The target is a Halobacterial output domain-containing protein from Natrialbaceae.

Target sequence: MGDSNETVEVSLREENRNPKPSIVTTEAIATFEEVEPESLPMTRGIRLYDHIDPEALDKLVSGDVDVSICFGIEGYQVKITNSKLTVEEA

Starting minibinder sequence: PSVKEIFREMFRKLEELGAGASIEIIVLPPDPKDPDHVIILVRVRDKNGRITNYRWRKPAPPKRLKNN

This is the structural model for those sequences.
Amino acid sequence: MGDSNETVEVSLREENRNPKPSIVTTEAIATFEEVEPESLPMTRGIRLYDHIDPEALDKLVSGDVDVSICFGIEGYQVKITNSKLTVEEA
Amino acid sequence: PSVKEIFREMFRKLEELGAGASIEIIVLPPDPKDPDHVIILVRVRDKNGRITNYRWRKPAPPKRLKNN
Repeated sequence: MGDSNETVEVSLREENRNPKPSIVTTEAIATFEEVEPESLPMTRGIRLYDHIDPEALDKLVSGDVDVSICFGIEGYQVKITNSKLTVEEA
Repeated sequence: PSVKEIFREMFRKLEELGAGASIEIIVLPPDPKDPDHVIILVRVRDKNGRITNYRWRKPAPPKRLKNN
């Protein structure tokens, strides 16, 4: 039985909190890398801004339109909907 | 237009689409046969169910620094 993949799943709809998908993505990757989110660019060369526009991402996901976004970043696969965000090693 | 510009353009479309519509954005990894580019697929479904599909080919992002 193979279960070598790891996946982080985060709800984007929490009571009294609506975390920004861009921040949640960075935090999830930092968990996999075992570093602080702020140090990802320096220590791992992982910059969300190189792959997508974080401000536009956050605005797309926060709106009234149903959104599904899927992209890869440096060996991770990110999938984002209005209610859920997942990051897994690719 | 860059991948970032495509995201900005899709945000601007939100006002035109309104509730009941959907946007799906998929950034495919580079094809081994075309490793310097990514393909971006966007599917827009308006509130009447009309579907528009977009496809762009853009330069791939810089590779990360070599470390583990």

All structures and effects on binding described here are computed, not measured.

What happens when the binder's first helix takes the mutation Leu14→Ala? The leucine rests against the target's Leu60 and Val65.

Prediction: The variant is predicted to bind better and becomes the current lead. Ala14 keeps only the Val65 contact, but the binder's Ala21 now meets that valine too. A smaller side chain may let the neighboring loop settle closer to the target.

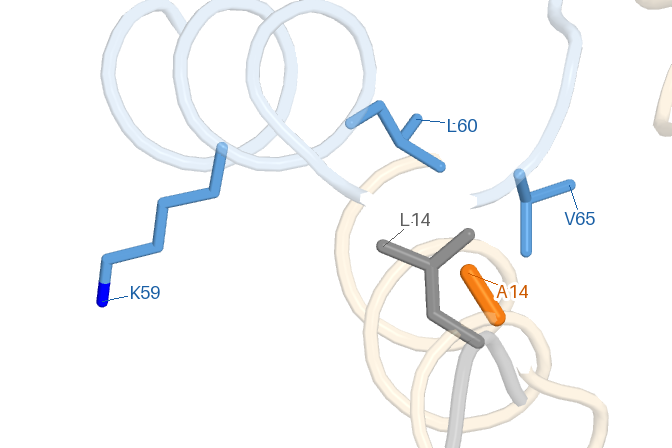
Leu14→Ala near the target's Lys59, Leu60 and Val65, with the old side chain gray, the new one orange and target residues blue. Only one of the repeated predictions is pictured each time, with dashes for its possible hydrogen bonds; the description keeps to bonds found in a majority of the models.

How does the binder fare with Arg8→Lys and Gly18→Ile together? Arg8, in the helix, forms a salt bridge with the target's Asp53, while Gly18, in a loop, grazes the target's Val65.

Prediction: This pair is predicted to bind more weakly and is dropped. Lys8 preserves the bridge, but Ile18 finds no lasting contact, and the binder's Arg64 loses its salt bridge to the target's Glu74. The loop may need glycine's flexibility, though neither mutation is tested alone.

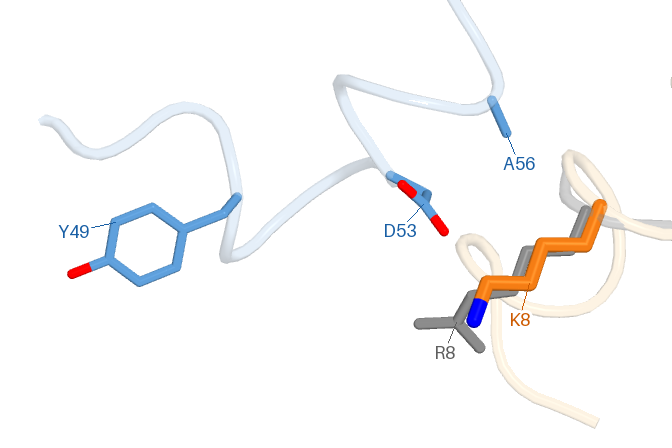
Arg8→Lys beside the target's Tyr49, Asp53 and Ala56.

What does Glu24→Asp do in the binder's first strand, where the glutamate lies against the target's Ser68?

Prediction: Binding is predicted to stay about the same, so the current lead keeps Glu24. The shorter acid still reaches Ser68, which may be why little changes, although the binder's Arg64 slips off the target's Gly45.

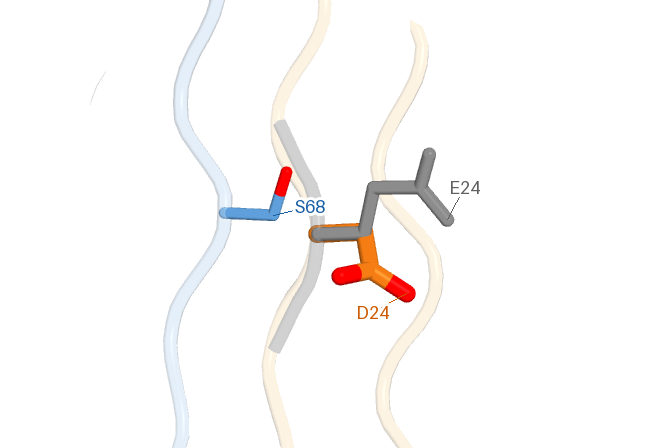
Glu24→Asp next to the target's Ser68.

What follows from combining Ile23→Gly with Arg64→Lys? In the first strand, Ile23 touches the target's Val65 and makes backbone hydrogen bonds with its Asp66 and Ser68. Arg64, in a loop, hydrogen-bonds to the backbone of the target's Gly45 and pairs with its Glu74.

Prediction: The step is predicted to destabilize the complex greatly and is set aside. Gly23 keeps the backbone bonds but loses Val65, Lys64 only brushes Glu74, and the binder's Lys4 leaves the target's Ile52. Glycine probably removes hydrophobic packing and loosens the strand, but Lys64 may share the cost.

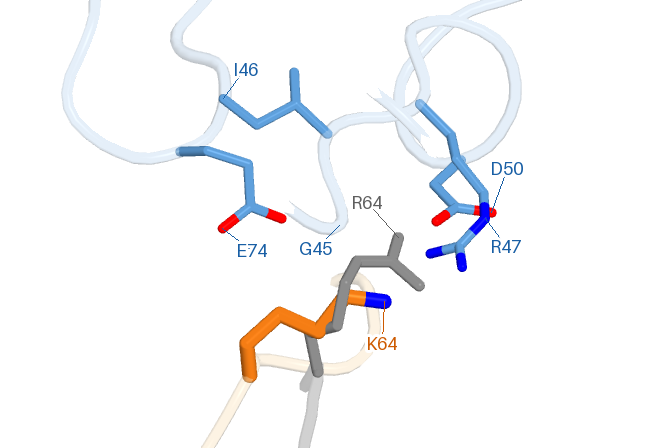
Arg64→Lys with the target's Gly45, Ile46 and Glu74.

Where do Ile40→Val, in the binder's second strand, and Lys63→Ser, in a loop, take the design? Neither original residue has a steady contact with the target.

Prediction: Together they are predicted to stabilize the complex, and both join the current lead. Val40 stays off the target, and Ser63 lightly touches its Glu74. The binder's Arg64 gains a salt bridge to the target's Glu33, contact with its Ile46 and a backbone hydrogen bond to Glu74. The loop may be better seated, though Val40 could also act through the fold.

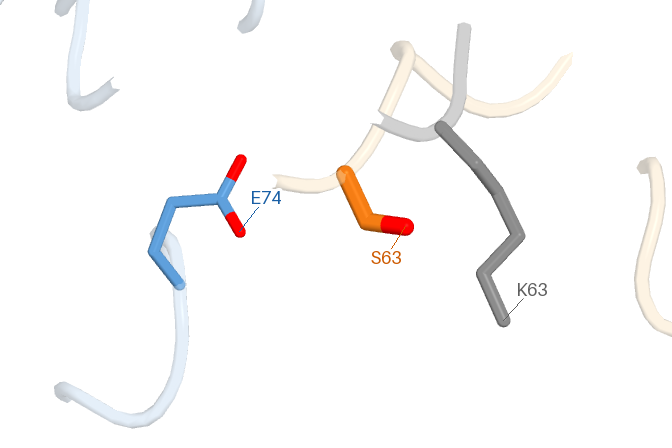
Lys63→Ser near the target's Glu74.

What if the binder takes Val27→Leu and Arg64→Val? Val27, in the first strand, pairs its backbone with the target's Cys70 and leans on its Phe71. Arg64 engages the target's Glu33, Gly45, Ile46 and Glu74.

Prediction: The variant is predicted to bind about as well as the current lead, and neither mutation is kept. Leu27 preserves both contacts, whereas Val64 merely skims Glu74. The arginine's many contacts may be worth less than they appear.

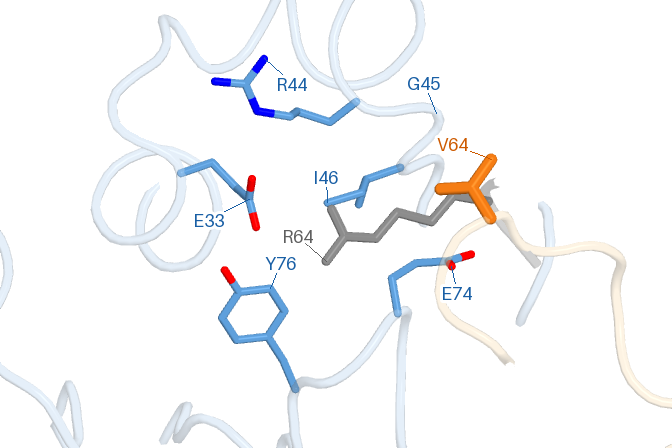
Arg64→Val among the target's Glu33, Gly45, Ile46 and Glu74.

How do Phe11→Ala and Glu24→Asp act together? The binder's Phe11 extends from the helix onto the target's Lys59 and Leu60, and Glu24 meets the target's Ser68.

Prediction: Little change in binding is predicted, and the current lead stands. Ala11 touches the target's Ala56 instead, Asp24 hardly reaches Ser68, and the binder's Phe7 loses the target's Leu57. These contacts do not explain why the losses cost so little.

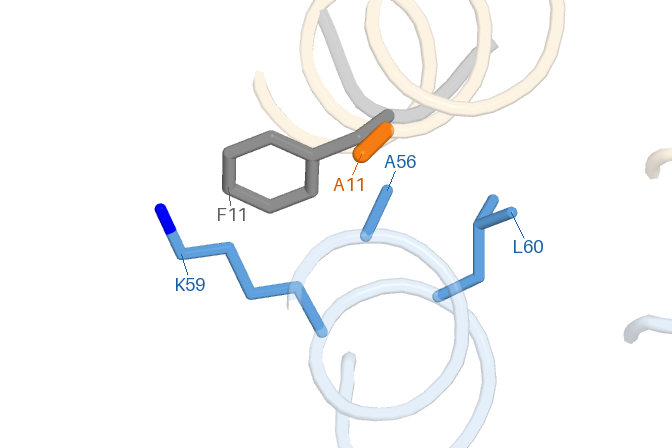
Phe11→Ala facing the target's Ala56, Lys59 and Leu60.

And what of Phe11→Ala alone, replacing the binder's ring that lies on the target's Lys59 and Leu60?

Prediction: Predicted binding is again about level, so Phe11 stays. Ala11 contacts the target's Ala56, as before. With the mutation isolated, the ring appears dispensable, perhaps because the new contact compensates.

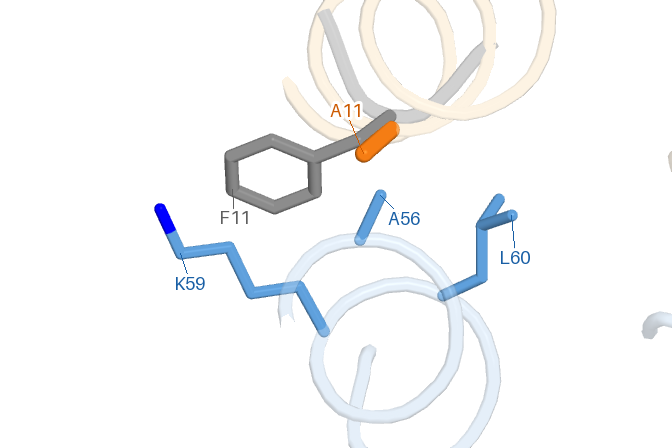
Phe11→Ala with the target's Ala56, Lys59 and Leu60.

What comes of Ala14→Ile with Ser22→Lys? The binder's Ala14 sits against the target's Val65, and Ser22, in the first strand, against the target's Asp66.

Prediction: This design is predicted to bind worse and is not carried forward. Ile14 reaches the target's Leu60 as well as Val65, and Lys22 still meets Asp66, but the binder's Ala21 loses Val65. The pattern echoes Leu14, suggesting that bulk here holds the loop away, although Lys22 may contribute.

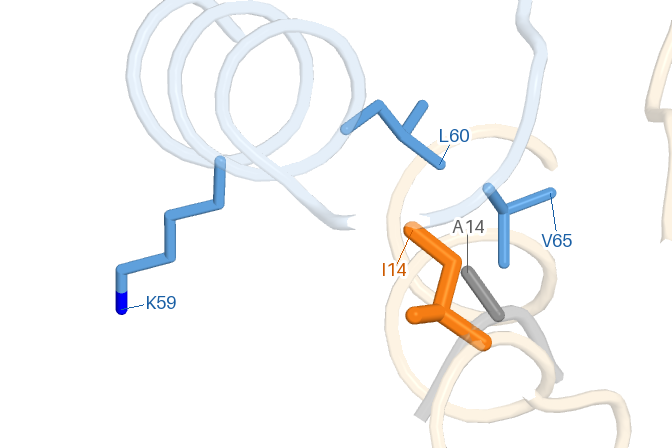
Ala14→Ile beside the target's Lys59, Leu60 and Val65.

What is the effect of Lys4→Pro, early in the binder's helix? The lysine hydrogen-bonds to the backbone of the target's Tyr49 and lies along its Tyr49, Asp50, Ile52 and Asp53.

Prediction: The complex is predicted to be about as stable as before, and Lys4 remains. Pro4 retains only Ile52 and Asp53, and the binder's Phe7 parts from the target's Leu57. Proline is often tolerated near the start of a helix, which may apply here.

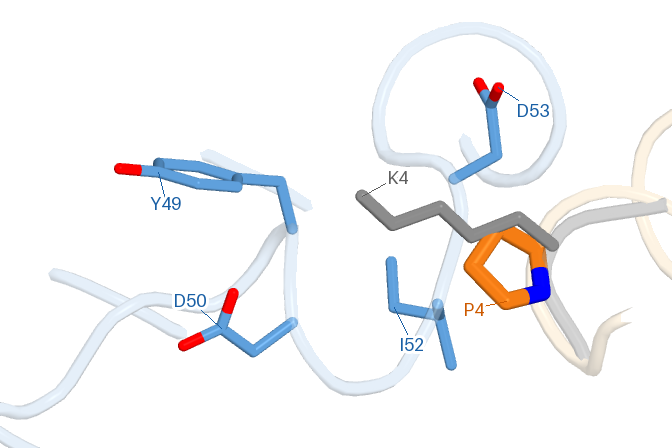
Lys4→Pro near the target's Tyr49, Asp50, Ile52 and Asp53.

How does Lys58→Val play out in the binder's third strand, where the lysine makes no lasting contact with the target?

Prediction: The variant is predicted to bind more tightly and becomes the current lead. Val58 also stays clear of the target, but the binder's Ser63 gains a hydrogen bond to the target's Glu74. Valine favors strands, so it may help indirectly by steadying the binder's sheet.

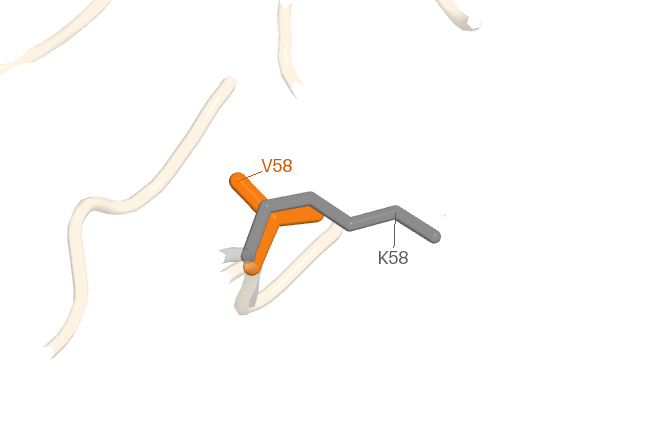
Lys58→Val, with no target residue close enough to be drawn.

What does Phe11→Met bring, given that the binder's phenylalanine contacts the target's Lys59 and Leu60?

Prediction: No real shift in binding is predicted, and the mutation is left behind. Met11 keeps Lys59 and trades Leu60 for the target's Ala56, apparently an even exchange for this flexible, nonpolar side chain.

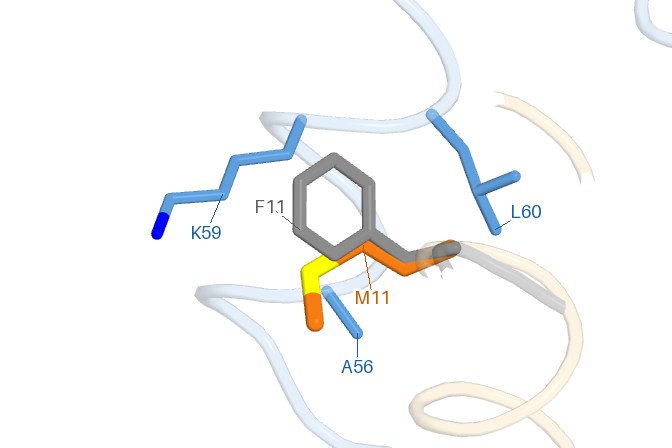
Phe11→Met opposite the target's Ala56, Lys59 and Leu60.

What happens with Ile25→Tyr and Ile26→Trp in the binder's first strand? Ile25 makes backbone hydrogen bonds with the target's Ser68 and Cys70 and presses on its Ile69, while Ile26 just grazes Cys70.

Prediction: The pair is predicted to destabilize the complex, so both isoleucines stay. Tyr25 keeps the old contacts, and Trp26 settles on Cys70. The binder's Phe7 and Phe11 gain contacts, but its Lys4, Met10 and Ala21 lose the target's Asp53, Leu60 and Val65, respectively. One or both large rings may shift how the helix sits.

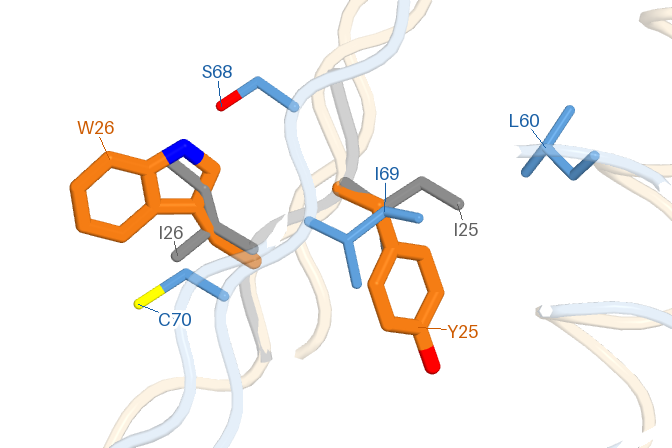
Ile25→Tyr and Ile26→Trp with the target's Leu60, Ser68, Ile69 and Cys70.

How does the binder respond to Phe11→Glu plus Glu24→Ser? Phe11 rests on the target's Lys59 and Leu60, and Glu24 on its Ser68.

Prediction: It is predicted to bind much as before, and the current lead is unchanged. Glu11 keeps both contacts and adds the target's Ala56, while Ser24 scarcely meets Ser68. Both positions seem permissive, possibly because they are partly exposed to solvent.

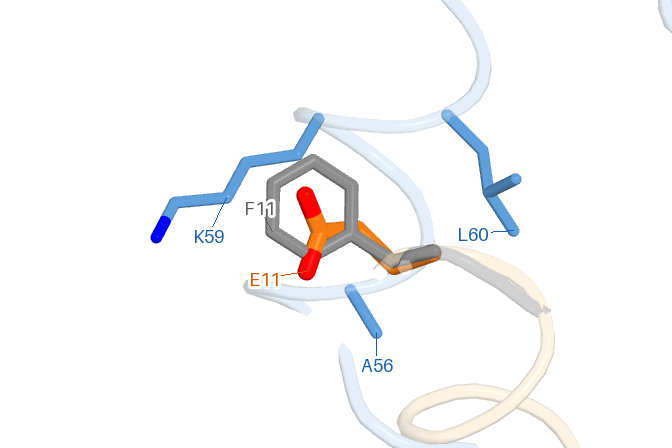
Phe11→Glu beside the target's Ala56, Lys59 and Leu60.

What about Arg64→Tyr? In the current lead, this loop arginine uses its backbone to hydrogen-bond with the target's Glu74.

Prediction: Predicted affinity barely moves, and Arg64 is retained. Tyr64 has no steady partner on the target, and the binder's Pro62 loses the target's Asp50. As with valine, the result suggests that position 64 contributes little.

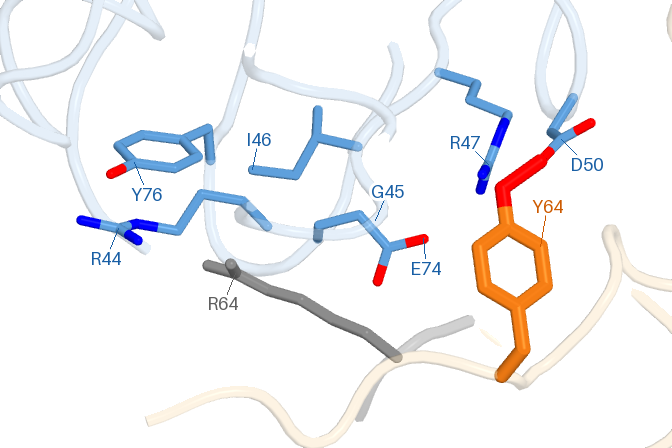
Arg64→Tyr near the target's Gly45, Asp50 and Glu74.

What does Ile25→Thr do by itself? The binder's isoleucine lies against the target's Ile69, its backbone paired with the target's Ser68 and Cys70.

Prediction: The variant is predicted to bind more weakly and is dropped. Thr25 holds the backbone bonds but loses Ile69, while the binder's Arg64 gains a hydrogen bond to the backbone of the target's Glu74. Threonine suits a strand, but is probably too small and polar to replace the hydrophobic contact.

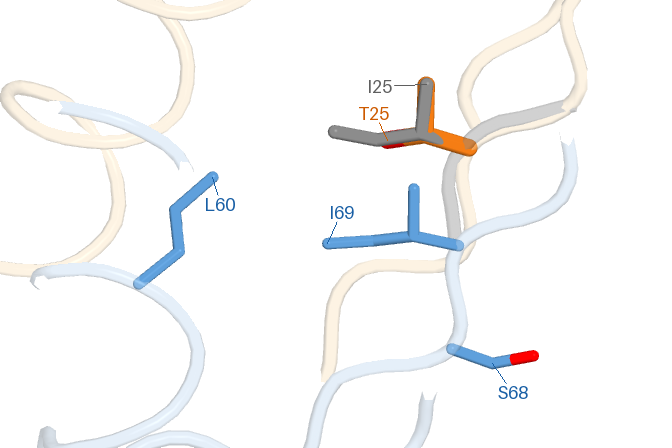
Ile25→Thr with the target's Leu60, Ser68 and Ile69.

What results from Phe11→Gly, which removes the binder side chain lying on the target's Lys59 and Leu60?

Prediction: The step is predicted to leave binding roughly unchanged and is not adopted. Gly11 only brushes those residues. The binder's Glu15 forms a salt bridge with Lys59, while its Ser63 loses the hydrogen bond to the target's Glu74. The new bridge may offset the losses.

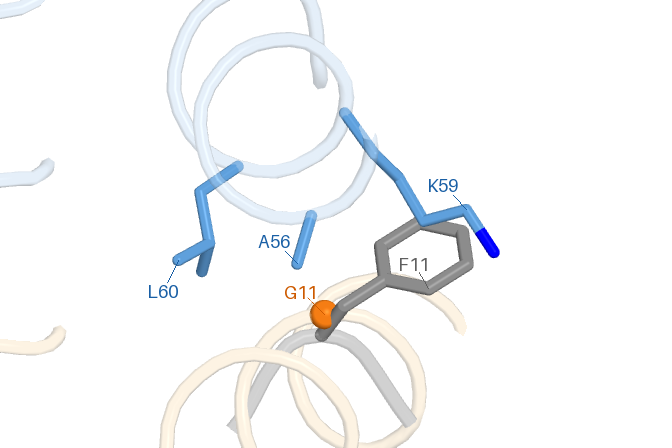
Phe11→Gly facing the target's Ala56, Lys59 and Leu60.

How does Phe11→Glu fare alongside Asn67→Lys? Phe11 touches the target's Lys59 and Leu60, whereas Asn67, in the binder's tail, has no persistent target contact.

Prediction: Binding is predicted to be similar, and neither mutation is carried forward. Glu11 meets the target's Ala56, Lys59 and Leu60, and Lys67 remains unengaged. This fits a tolerant position 11 and a tail outside the interface.

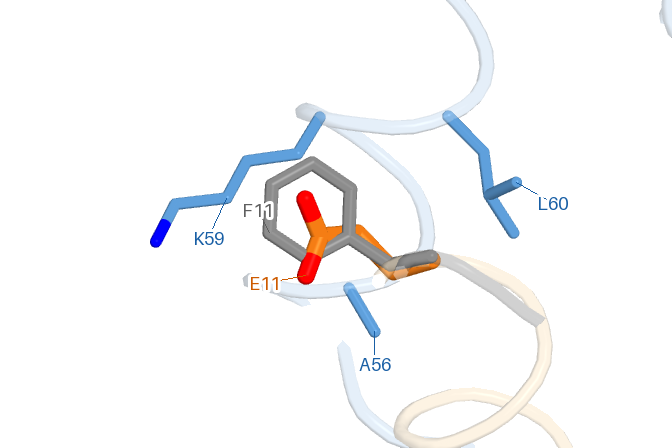
Phe11→Glu near the target's Ala56, Lys59 and Leu60.

The best design overall carries Leu14→Ala, Ile40→Val, Lys58→Val and Lys63→Ser, and is predicted to bind far better than the starting minibinder.

Final sequence: PSVKEIFREMFRKAEELGAGASIEIIVLPPDPKDPDHVIVLVRVRDKNGRITNYRWRVPAPPSRLKNN

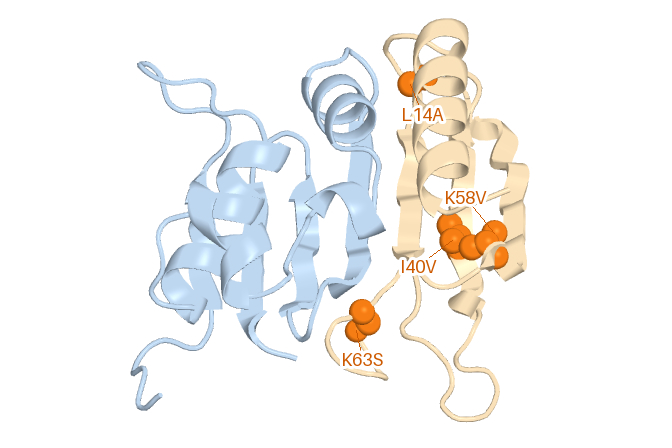
The whole final complex, with the target pale blue, the binder pale orange and side chains that differ from the start as orange spheres.

What, then, does this target want from a binder? The predictions favor backbone pairing of binder residues 21, 23, 25 and 27 with the target's strand at Asp66, Ser68 and Cys70, supported by medium-sized hydrophobic side chains: Ile23 on the target's Val65, Ile25 on its Ile69, and valine or leucine at 27 on its Phe71. In the binder's helix, Phe7 covers the target's Ile52, Leu57 and Ile69, Met10 meets its Leu60, and Arg8 pairs with its Asp53, though none is tested alone. A small alanine is favored at binder position 14, as are valine at 58 and the combination of Val40 with Ser63, whose polar side chain lies by the target's Glu74.

Binder positions 4, 11, 24 and 64 appear to allow some freedom. The predictions disfavor leucine at 14 and threonine at 25 and, on the evidence of paired mutations only, isoleucine at 14 or 18, glycine at 23 and large aromatic rings at 25 and 26.